The starting design is a nanobody that sits against helices and neighbouring loops of exodeoxyribonuclease VIII from Sphingobacterium, touching the target with all three CDRs. Every structure here, and every gain or loss in binding, is a computational estimate rather than a measurement.

Target sequence: MERLFTDVMIDIETLDTTPTSVILSIGAVPFNIGDGQAGQEYSSKCNVSMQVRDGHTIGMETLKWWIEQDAGVLSNSLSGGEWVRRSVENLNDFISEKCVDEVRLWSNSPSFDLVILKNALNNPWPFPFWRERDVRTFVAIRSEIAKEFARKATHDPVDDCLRQIDMVCAVYWDLNGISI

Starting nanobody: EVQLVESGGGLVQAGDSLRLSCTASGRSPNTFIRAWFRQAPGKEREFVSVIITFDGKTDYADSVRGRFSISADSAKNTVYLQMNSLKPEDTAVYYCAVIGLNIPFLFRSESGAAHWGQGTQVTVSS

Folding the sequences together gives this model.
């Protein structure tokens, strides 16, 4: 039987910065904050055209930003992909399968990532709000440690999840007073 | 999975210096406790040095303290072992390792290692 994880890190890439934003991709990595082990990731590419038809939004400043970073990556992201509701349903099923009932849902930050995911889902969000954890707030307790894991933004939400797990686990480990 | 690749081993004379490198790659988090172990022929693998990469704290085996220095370059996800004043007794295969977060009292024991490199040979002739 596979081990159940206590925590999940979630990251999304979007074309806007509002609750109705078009989602390009979703990444999630289950992990145990106590021992630092991480499990197999969830990754989904979301269909942009279907979301636009459904009234999801594209922000011009966000679009300009993507073009400036890598227009080829953006171009690839604009075709194909899964129906966003299915992607979010599959994410929630993944979390329920891989994680304990009391799972903590981490993102940087829930007021962005989770709000947008909740808006993309027609069904009620299955996780209590008190399970949500904010990477930005948590790592600020030891910002000097978190800075050691800083790196350039990527276009891969799974890579960003892994970086955020590093920051969270390092801060958590340091706060528990365990040292050489 | 994280993969650890050591480099920098070789044949040197007593009194010489060598610098070993260990680069971590792959998509695995929590590789910030890094260690070197070594194994001489016919002997058990023994602790050499450890570093916590985010705060720079280090520790050393008594047999190498003052001669060896561990350091890290977080941007390259690489740790180094600078070995000065080498002795024939330092001849061994040197392994880098990642130490598990939930086994804090095993920093000096190979039982605490979650991941190992393939090893690099260091030979010190008299």
């Amino acid at each position: 039987m596979e081990r159940l994880f206590t925590d999940v890190m979630i990251d999304i890439e979007t074309l806007d910065t509002t609750p109705t934003s078009v989602i390009l991709s979703i990444g999630a990595v289950p992990f145990n904050i106590g021992d630092g082990q991480a499990g197999q990731e969830y990754s989904s590419k979301c269909n942009v055209s279907m979301q636009v038809r459904d009234g999801h939004t594209i922000g011009m400043e966000t679009l300009k930003w993507w073009i400036e970073q890598d227009a080829g990556v953006l171009s690839n992201s604009l075709s194909g992909g899964e129906w966003v509701r299915r992607s979010v349903e599959n994410l929630n099923d993944f979390i329920s399968e891989k994680c304990v009932d009391e799972v903590r849902l981490w993102s940087n930050s829930p007021s962005f990532d989770l709000v947008i995911l909740k808006n993309a889902l027609n069904n009620p969000w299955p996780f209590p709000f008190w399970r949500e954890r904010d990477v930005r707030t948590f790592v600020a307790i030891r910002s000097e440690i978190a800075k050691e894991f800083a790196r350039k933004a990527t276009h891969d939400p799974v890579d960003d999840c892994l970086r955020q797990i590093d920051m969270v686990c390092a801060v958590y480990w340091d706060l528990n007073g365990i040292s050489i | 999975e994280v993969q650890l690749v050591e480099s920098g081993g070789g044949l040197v004379q007593a009194g010489d210096s060598l610098r070993l490198s260990c680069t971590a790659s792959g998509r695995s988090p929590n590789t910030f406790i890094r260690a070197w172990f070594r194994q001489a022929p016919g002997k058990e693998r023994e602790f050499v040095s450890v570093i916590i990469t985010f705060d720079g704290k280090t520790d050393y085996a008594d047999s190498v303290r003052g001669r060896f220095s561990i350091s890290a370059d977080s941007a390259k996800n690489t740790v180094y072992l600078q070995m000065n004043s080498l002795k024939p007794e330092d001849t061994a295969v040197y392994y880098c390792a990642v130490i598990g977060l939930n086994i804090p009292f095993l920093f000096r024991s190979e039982s605490g290692a979650a991941h190992w490199g393939q090893g690099t040979q260091v030979t010190v002739s008299s």

Residues are numbered sequentially along each chain, not by an antibody scheme. CDR1 reaches the target's acidic D156 and D159 and lies along the helix that follows. CDR2 meets a largely hydrophobic surface around the target's F149 and W173, while CDR3 touches the D35 loop and the tail ending at I180. Each trial is compared with the template, the best design up to that point.

## Trial 1: R27→K + T58→I + P104→F

With R27→K + T58→I + P104→F, the nanobody is expected to be a much weaker binder. In the template, CDR1's R27 forms salt bridges with the target's D156 and D159 and rests against V158. T58 in CDR2 only grazes the target's I180, and P104 in CDR3 leans on I178. Lysine keeps the charge but lacks arginine's broad guanidinium group, and replacing proline may loosen CDR3. The variant cannot be placed reliably, and no single substitution can be blamed.

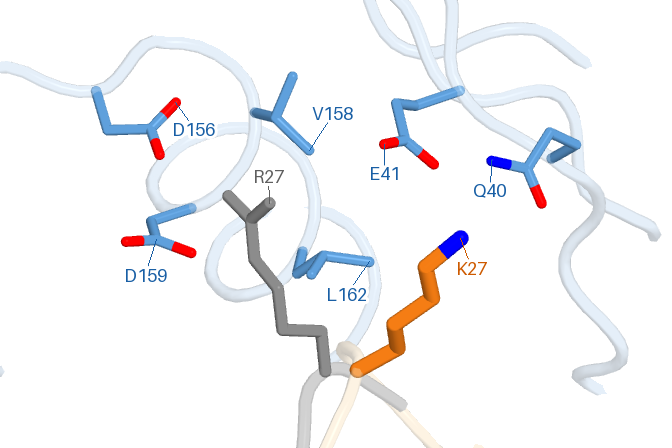
R27→K laid onto the template's pose near the target's D156, V158 and D159, with the old side chain gray, the new one orange and target residues blue. Each close-up shows one of several predicted models, with close polar atoms joined by dashes; the description keeps to bonds found in a majority of the models.

## Trial 2: N30→I + K57→H + N102→A

N30→I + K57→H + N102→A is expected to give a far weaker binder. CDR1's N30 hydrogen-bonds to the backbone of the target's G36, touches C169, and bonds to D166 through its own backbone. K57 in CDR2 brushes the target's I180, and N102 in CDR3 lies against D35. Isoleucine cannot make a side-chain hydrogen bond, which is one possible cause, but the variant has no dependable pose to check this against.

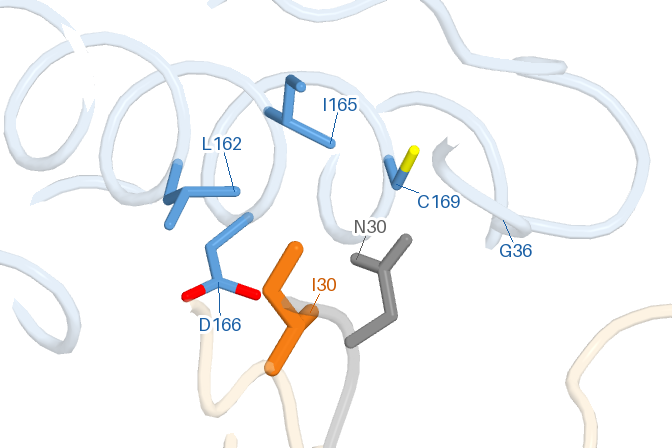
N30→I laid onto the template's pose beside the target's G36, D166 and C169.

## Trial 3: L101→A

L101→A is expected to make a weaker binder. This CDR3 leucine spans the target's D35 and W173, linking a loop to a helix. Alanine is probably too short to cover both, although the new arrangement is too uncertain to read.

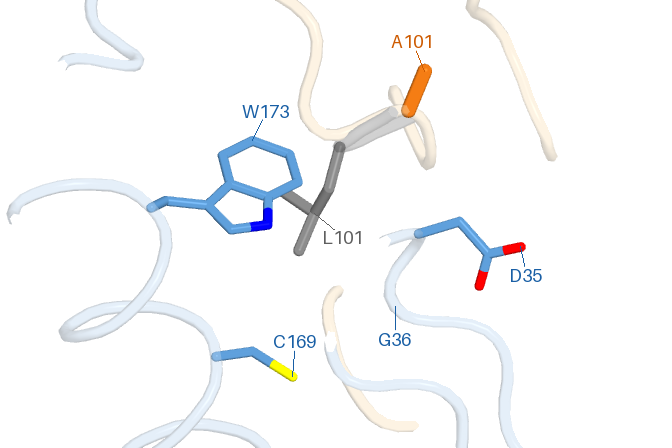
L101→A with the target's D35, G36, C169 and W173.

## Trial 4: F32→Q + N102→Q + P104→Q

The variant carrying F32→Q + N102→Q + P104→Q is expected to be a much weaker binder. CDR1's F32 normally sits against the target's F149 and A170, a nonpolar patch that offers a glutamine amide little. The two CDR3 substitutions also alter the residues that meet the target's D35 and I178. No trustworthy pose emerges, and the three effects cannot be separated.

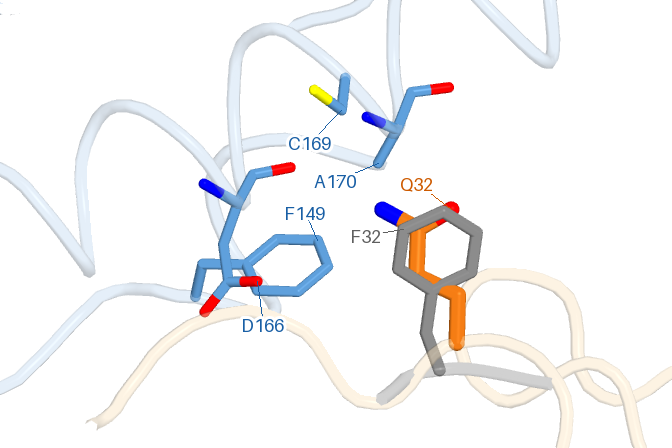
F32→Q laid onto the template's pose near the target's F149 and A170.

## Trial 5: P29→W

On its own, P29→W is expected to produce a far weaker binder. CDR1's P29 nestles among the target's A38, L162 and I165. Tryptophan is hydrophobic too, but it is much larger and lacks proline's backbone restraint. Crowding or a change in loop shape could explain why the variant finds no convincing fit.

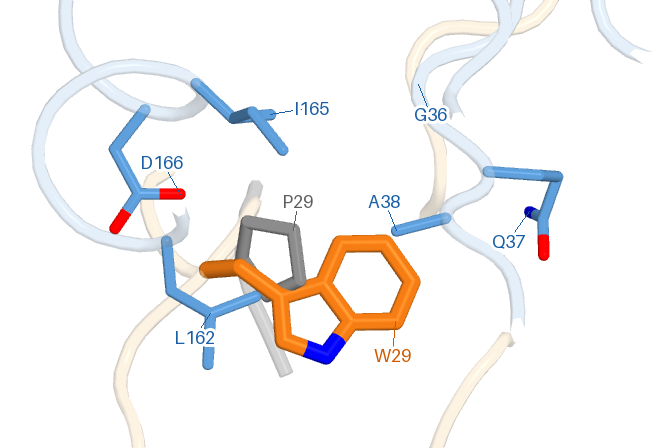
P29→W with the target's A38, L162 and I165.

## Trial 6: F54→E + L101→V + N102→L

A much weaker binder is expected from F54→E + L101→V + N102→L. CDR2's F54 is surrounded by the target's I145, E148, F149, A170 and W173. Glutamate would put a negative charge into this mostly nonpolar site, close to the acidic E148. Meanwhile, valine shortens the binder's position 101, and leucine offers the target's D35 a greasy neighbour. Any of these may contribute, and the pose is unresolved.

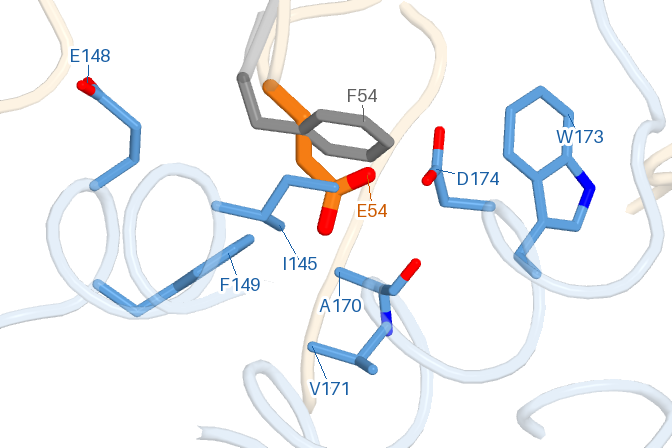
F54→E laid onto the template's pose among the target's I145, E148, F149, A170 and W173.

## Trial 7: R27→T

After R27→T, the design is expected to be a far weaker binder. Threonine is short and neutral, so it cannot replace the salt bridges to the target's D156 and D159. No reliable pose remains, but this single substitution suggests that arginine's reach and charge matter here.

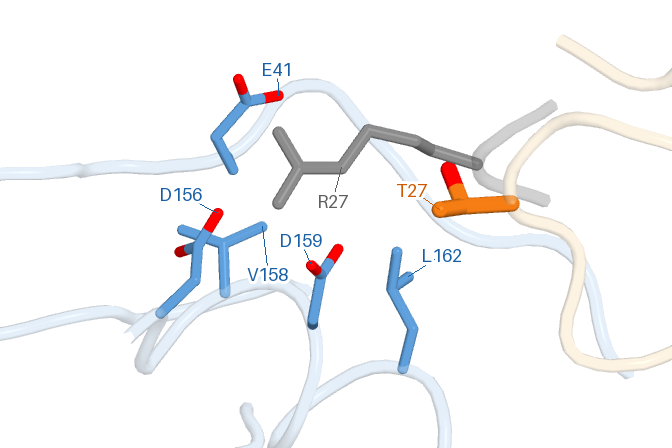
R27→T laid onto the template's pose near the target's D156, V158 and D159.

## Trial 8: F54→I

F54→I is expected to leave a much weaker binder. Isoleucine keeps the hydrophobic character but gives up the flat ring that lay against the target's F149 and W173. The variant's placement is uncertain, yet the result implies that this site needs the size or shape of phenylalanine as well as its greasiness.

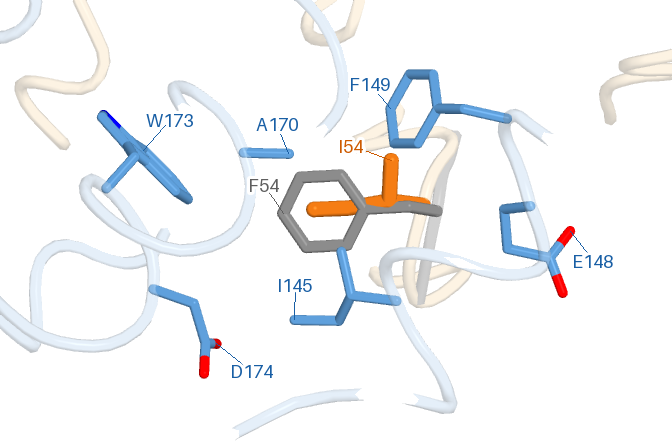
F54→I laid onto the template's pose among the target's I145, F149, A170 and W173.

## Trial 9: D59→S

With D59→S, the nanobody is expected to be a stronger binder. CDR2's D59 hardly reaches the target's I180, whereas serine settles against it and hydrogen-bonds to its backbone. I180 ends the target sequence shown, so a neutral hydroxyl may suit it better than a negative charge. Elsewhere, the binder's F32 gains contact with the target's C169, and the binder's L101 with G36. This variant becomes the template.

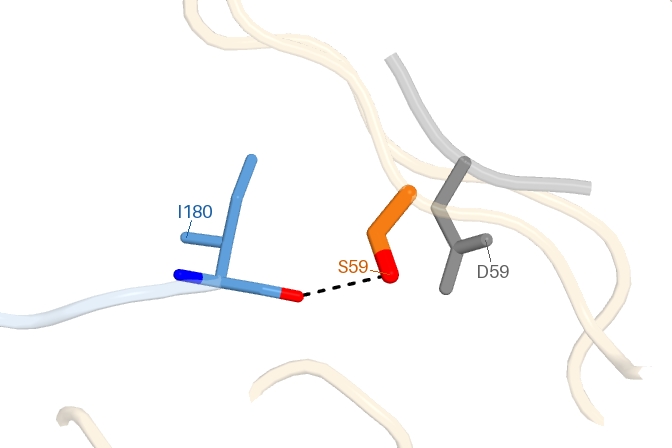
D59→S beside the target's I180.

## Trial 10: N30→Y

N30→Y is expected to yield a weaker binder. Tyrosine still touches the target's G36 and keeps the backbone bond to D166, but the hydrogen bond to G36 and the contact with C169 disappear. The binder's R27 picks up a salt bridge with the target's E41, apparently without making up the loss. Asparagine's short amide seems better placed for this spot.

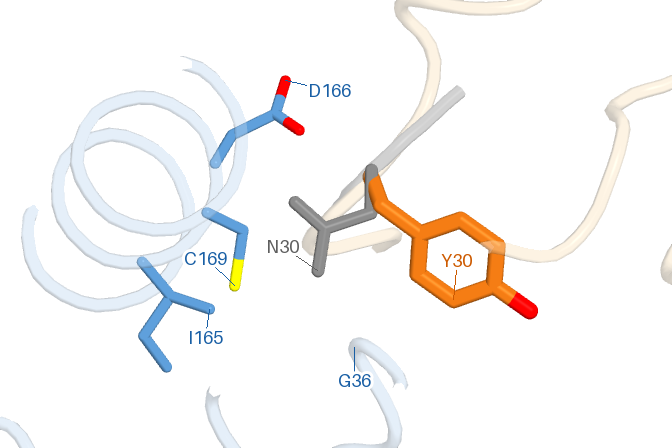
N30→Y with the target's G36, D166 and C169.

## Trial 11: F32→Y + I52→V + S59→D

F32→Y + I52→V + S59→D is expected to be a far weaker binder than the template. The tyrosine adds a hydroxyl where F32 meets the target's F149, C169, A170 and W173. Valine trims a CDR2 contact with I180, and aspartate undoes the gain of trial 9. That reversal probably contributes, but the complex cannot be modelled with confidence and tyrosine's own effect stays unknown.

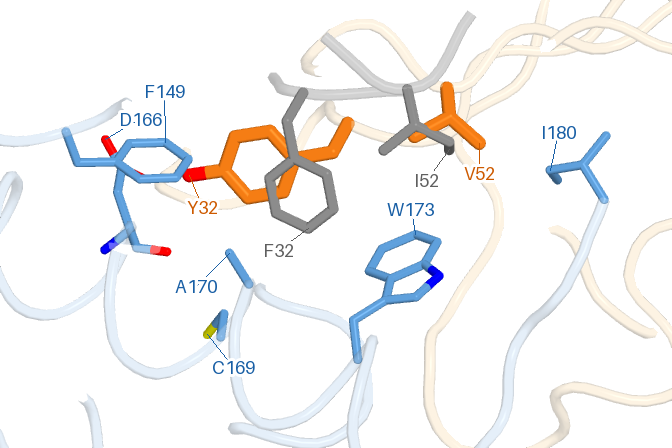
F32→Y and I52→V with the target's F149, C169, A170, W173 and I180.

## Trial 12: F32→W

F32→W is expected to make a stronger binder. Like the phenylalanine, tryptophan lies against the target's F149, A170 and W173. It lacks the C169 contact in this model, and the binder's P104 lets go of the target's I178, so the contacts alone do not explain the gain. The larger ring may cover the same patch more fully. W32 joins S59 in the template.

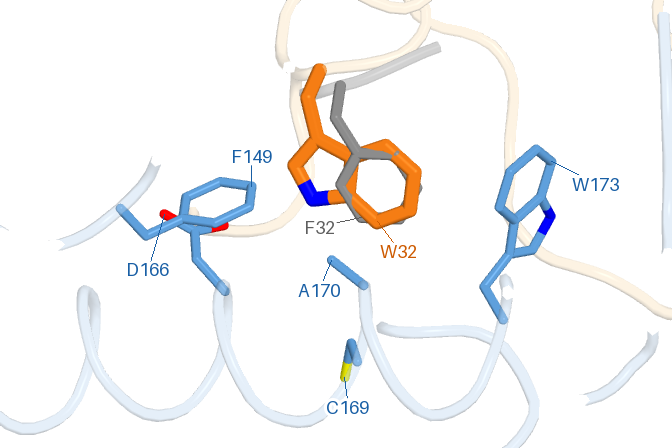
F32→W with the target's F149, C169, A170 and W173.

## Trial 13: P29→W

Tried on the updated template, P29→W is again expected to give a much weaker binder. The proline still occupies the niche formed by the target's A38, L162 and I165, and the tryptophan variant again has no credible pose. Seeing this in two backgrounds supports the idea that the site cannot take such bulk, or that the loop needs proline.

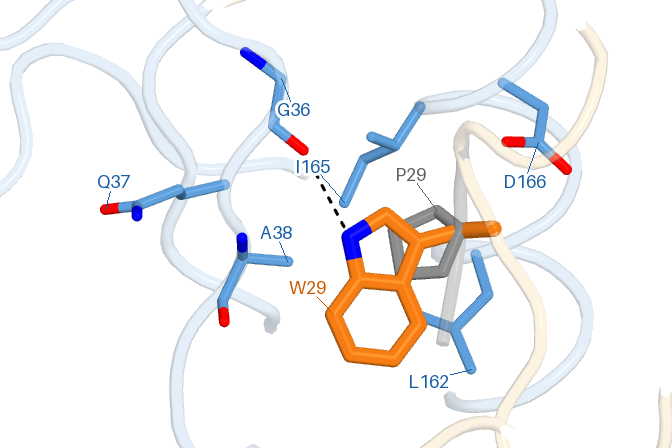
P29→W near the target's A38, L162 and I165.

## Trial 14: F107→Y

A weaker binder is expected from F107→Y. In this template, CDR3's F107 touches only the target's I180, and tyrosine does the same, while the binder's P104 regains the target's I178. The added hydroxyl finds no partner on the target and may cost something to bury, though no lost contact accounts for the decline.

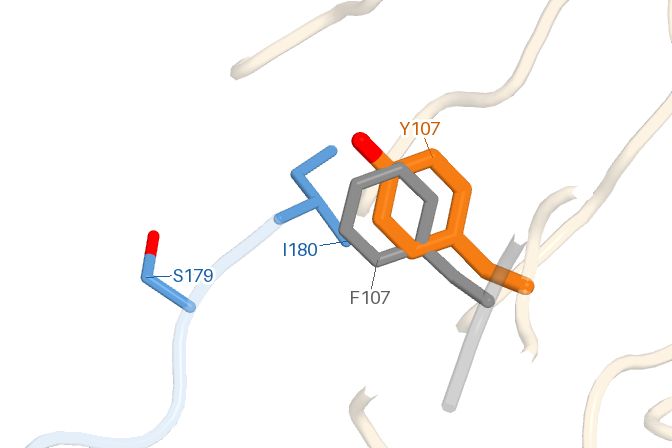
F107→Y beside the target's S179 and I180.

## Trial 15: V50→I + F107→Y + A114→K

Together, V50→I + F107→Y + A114→K are expected to make a stronger binder. In CDR2, V50 only skims the target's I180, and the longer isoleucine presses against it. Y107 now hydrogen-bonds to the target's W173 and lies against W173, I178 and I180. Position 114 in CDR3 has no lasting target contact as either residue. The binder's F54 gains contact with W173 as its L101 loses it, and P104 returns to I178.

Since tyrosine alone was unfavourable, its value appears to depend on its surroundings. I50 may help seat the target's tail, but no trial separates it from K114. All three substitutions enter the template.

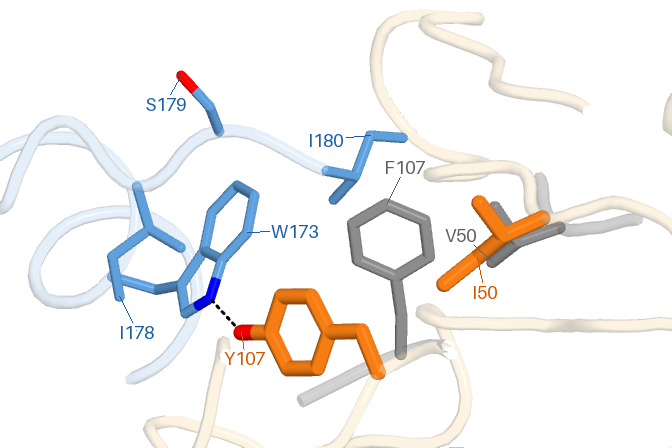
F107→Y and V50→I with the target's W173, I178 and I180.

## Trial 16: L106→G

L106→G is expected to give a stronger binder, and it is kept. Neither leucine nor glycine at this CDR3 position stays in touch with the target, and the only contact change is that the binder's P104 leaves the target's I178. The contacts therefore offer no explanation. Glycine may let the loop adopt a more comfortable shape beside Y107.

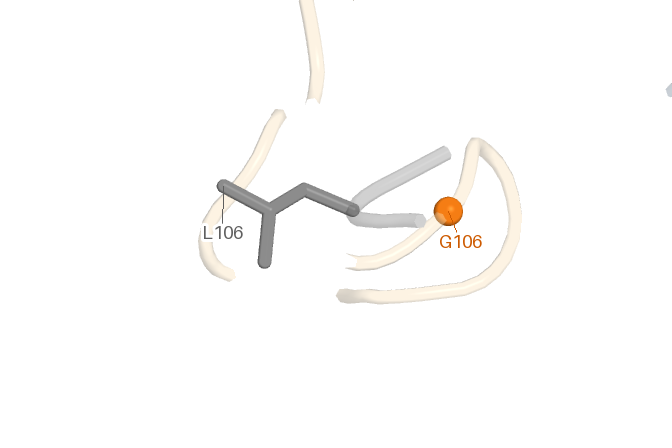
L106→G, with no target residue close enough to be drawn.

## What the predictions favor

The best design carries F32→W + V50→I + D59→S + L106→G + F107→Y + A114→K. It is expected to be a much stronger binder than the starting nanobody, and its interface is modelled with confidence.

Final nanobody: EVQLVESGGGLVQAGDSLRLSCTASGRSPNTWIRAWFRQAPGKEREFVSIIITFDGKTSYADSVRGRFSISADSAKNTVYLQMNSLKPEDTAVYYCAVIGLNIPFGYRSESGAKHWGQGTQVTVSS

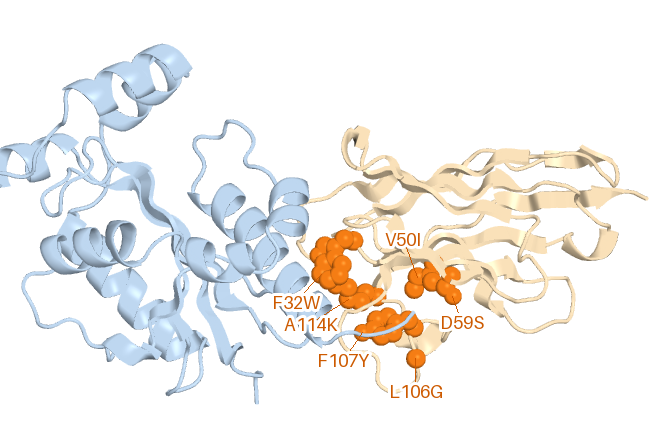
The whole final complex, with the target pale blue, the binder pale orange and side chains that differ from the start as orange spheres.

In CDR1, the predictions favor arginine at 27 for the target's D156 and D159, compact proline at 29 against A38, L162 and I165, and asparagine at 30 for the backbone of G36. The hydrophobic surface around the target's F149, A170 and W173 suits aromatic rings, with tryptophan at binder position 32 and phenylalanine at 54. Leucine at 101 is preferred to alanine beside the target's D35 loop.

At the target's tail, the favored arrangement surrounds I180 with the binder's I50, I52 and hydrogen-bonding S59. Tyrosine at 107 is favored only in the combination where it also bonds to W173, and glycine at 106 seems to help indirectly. The predictions argue against a short neutral residue at 27, bulky rings at 29 or 30, losing the ring at 54, and a negative charge at 59.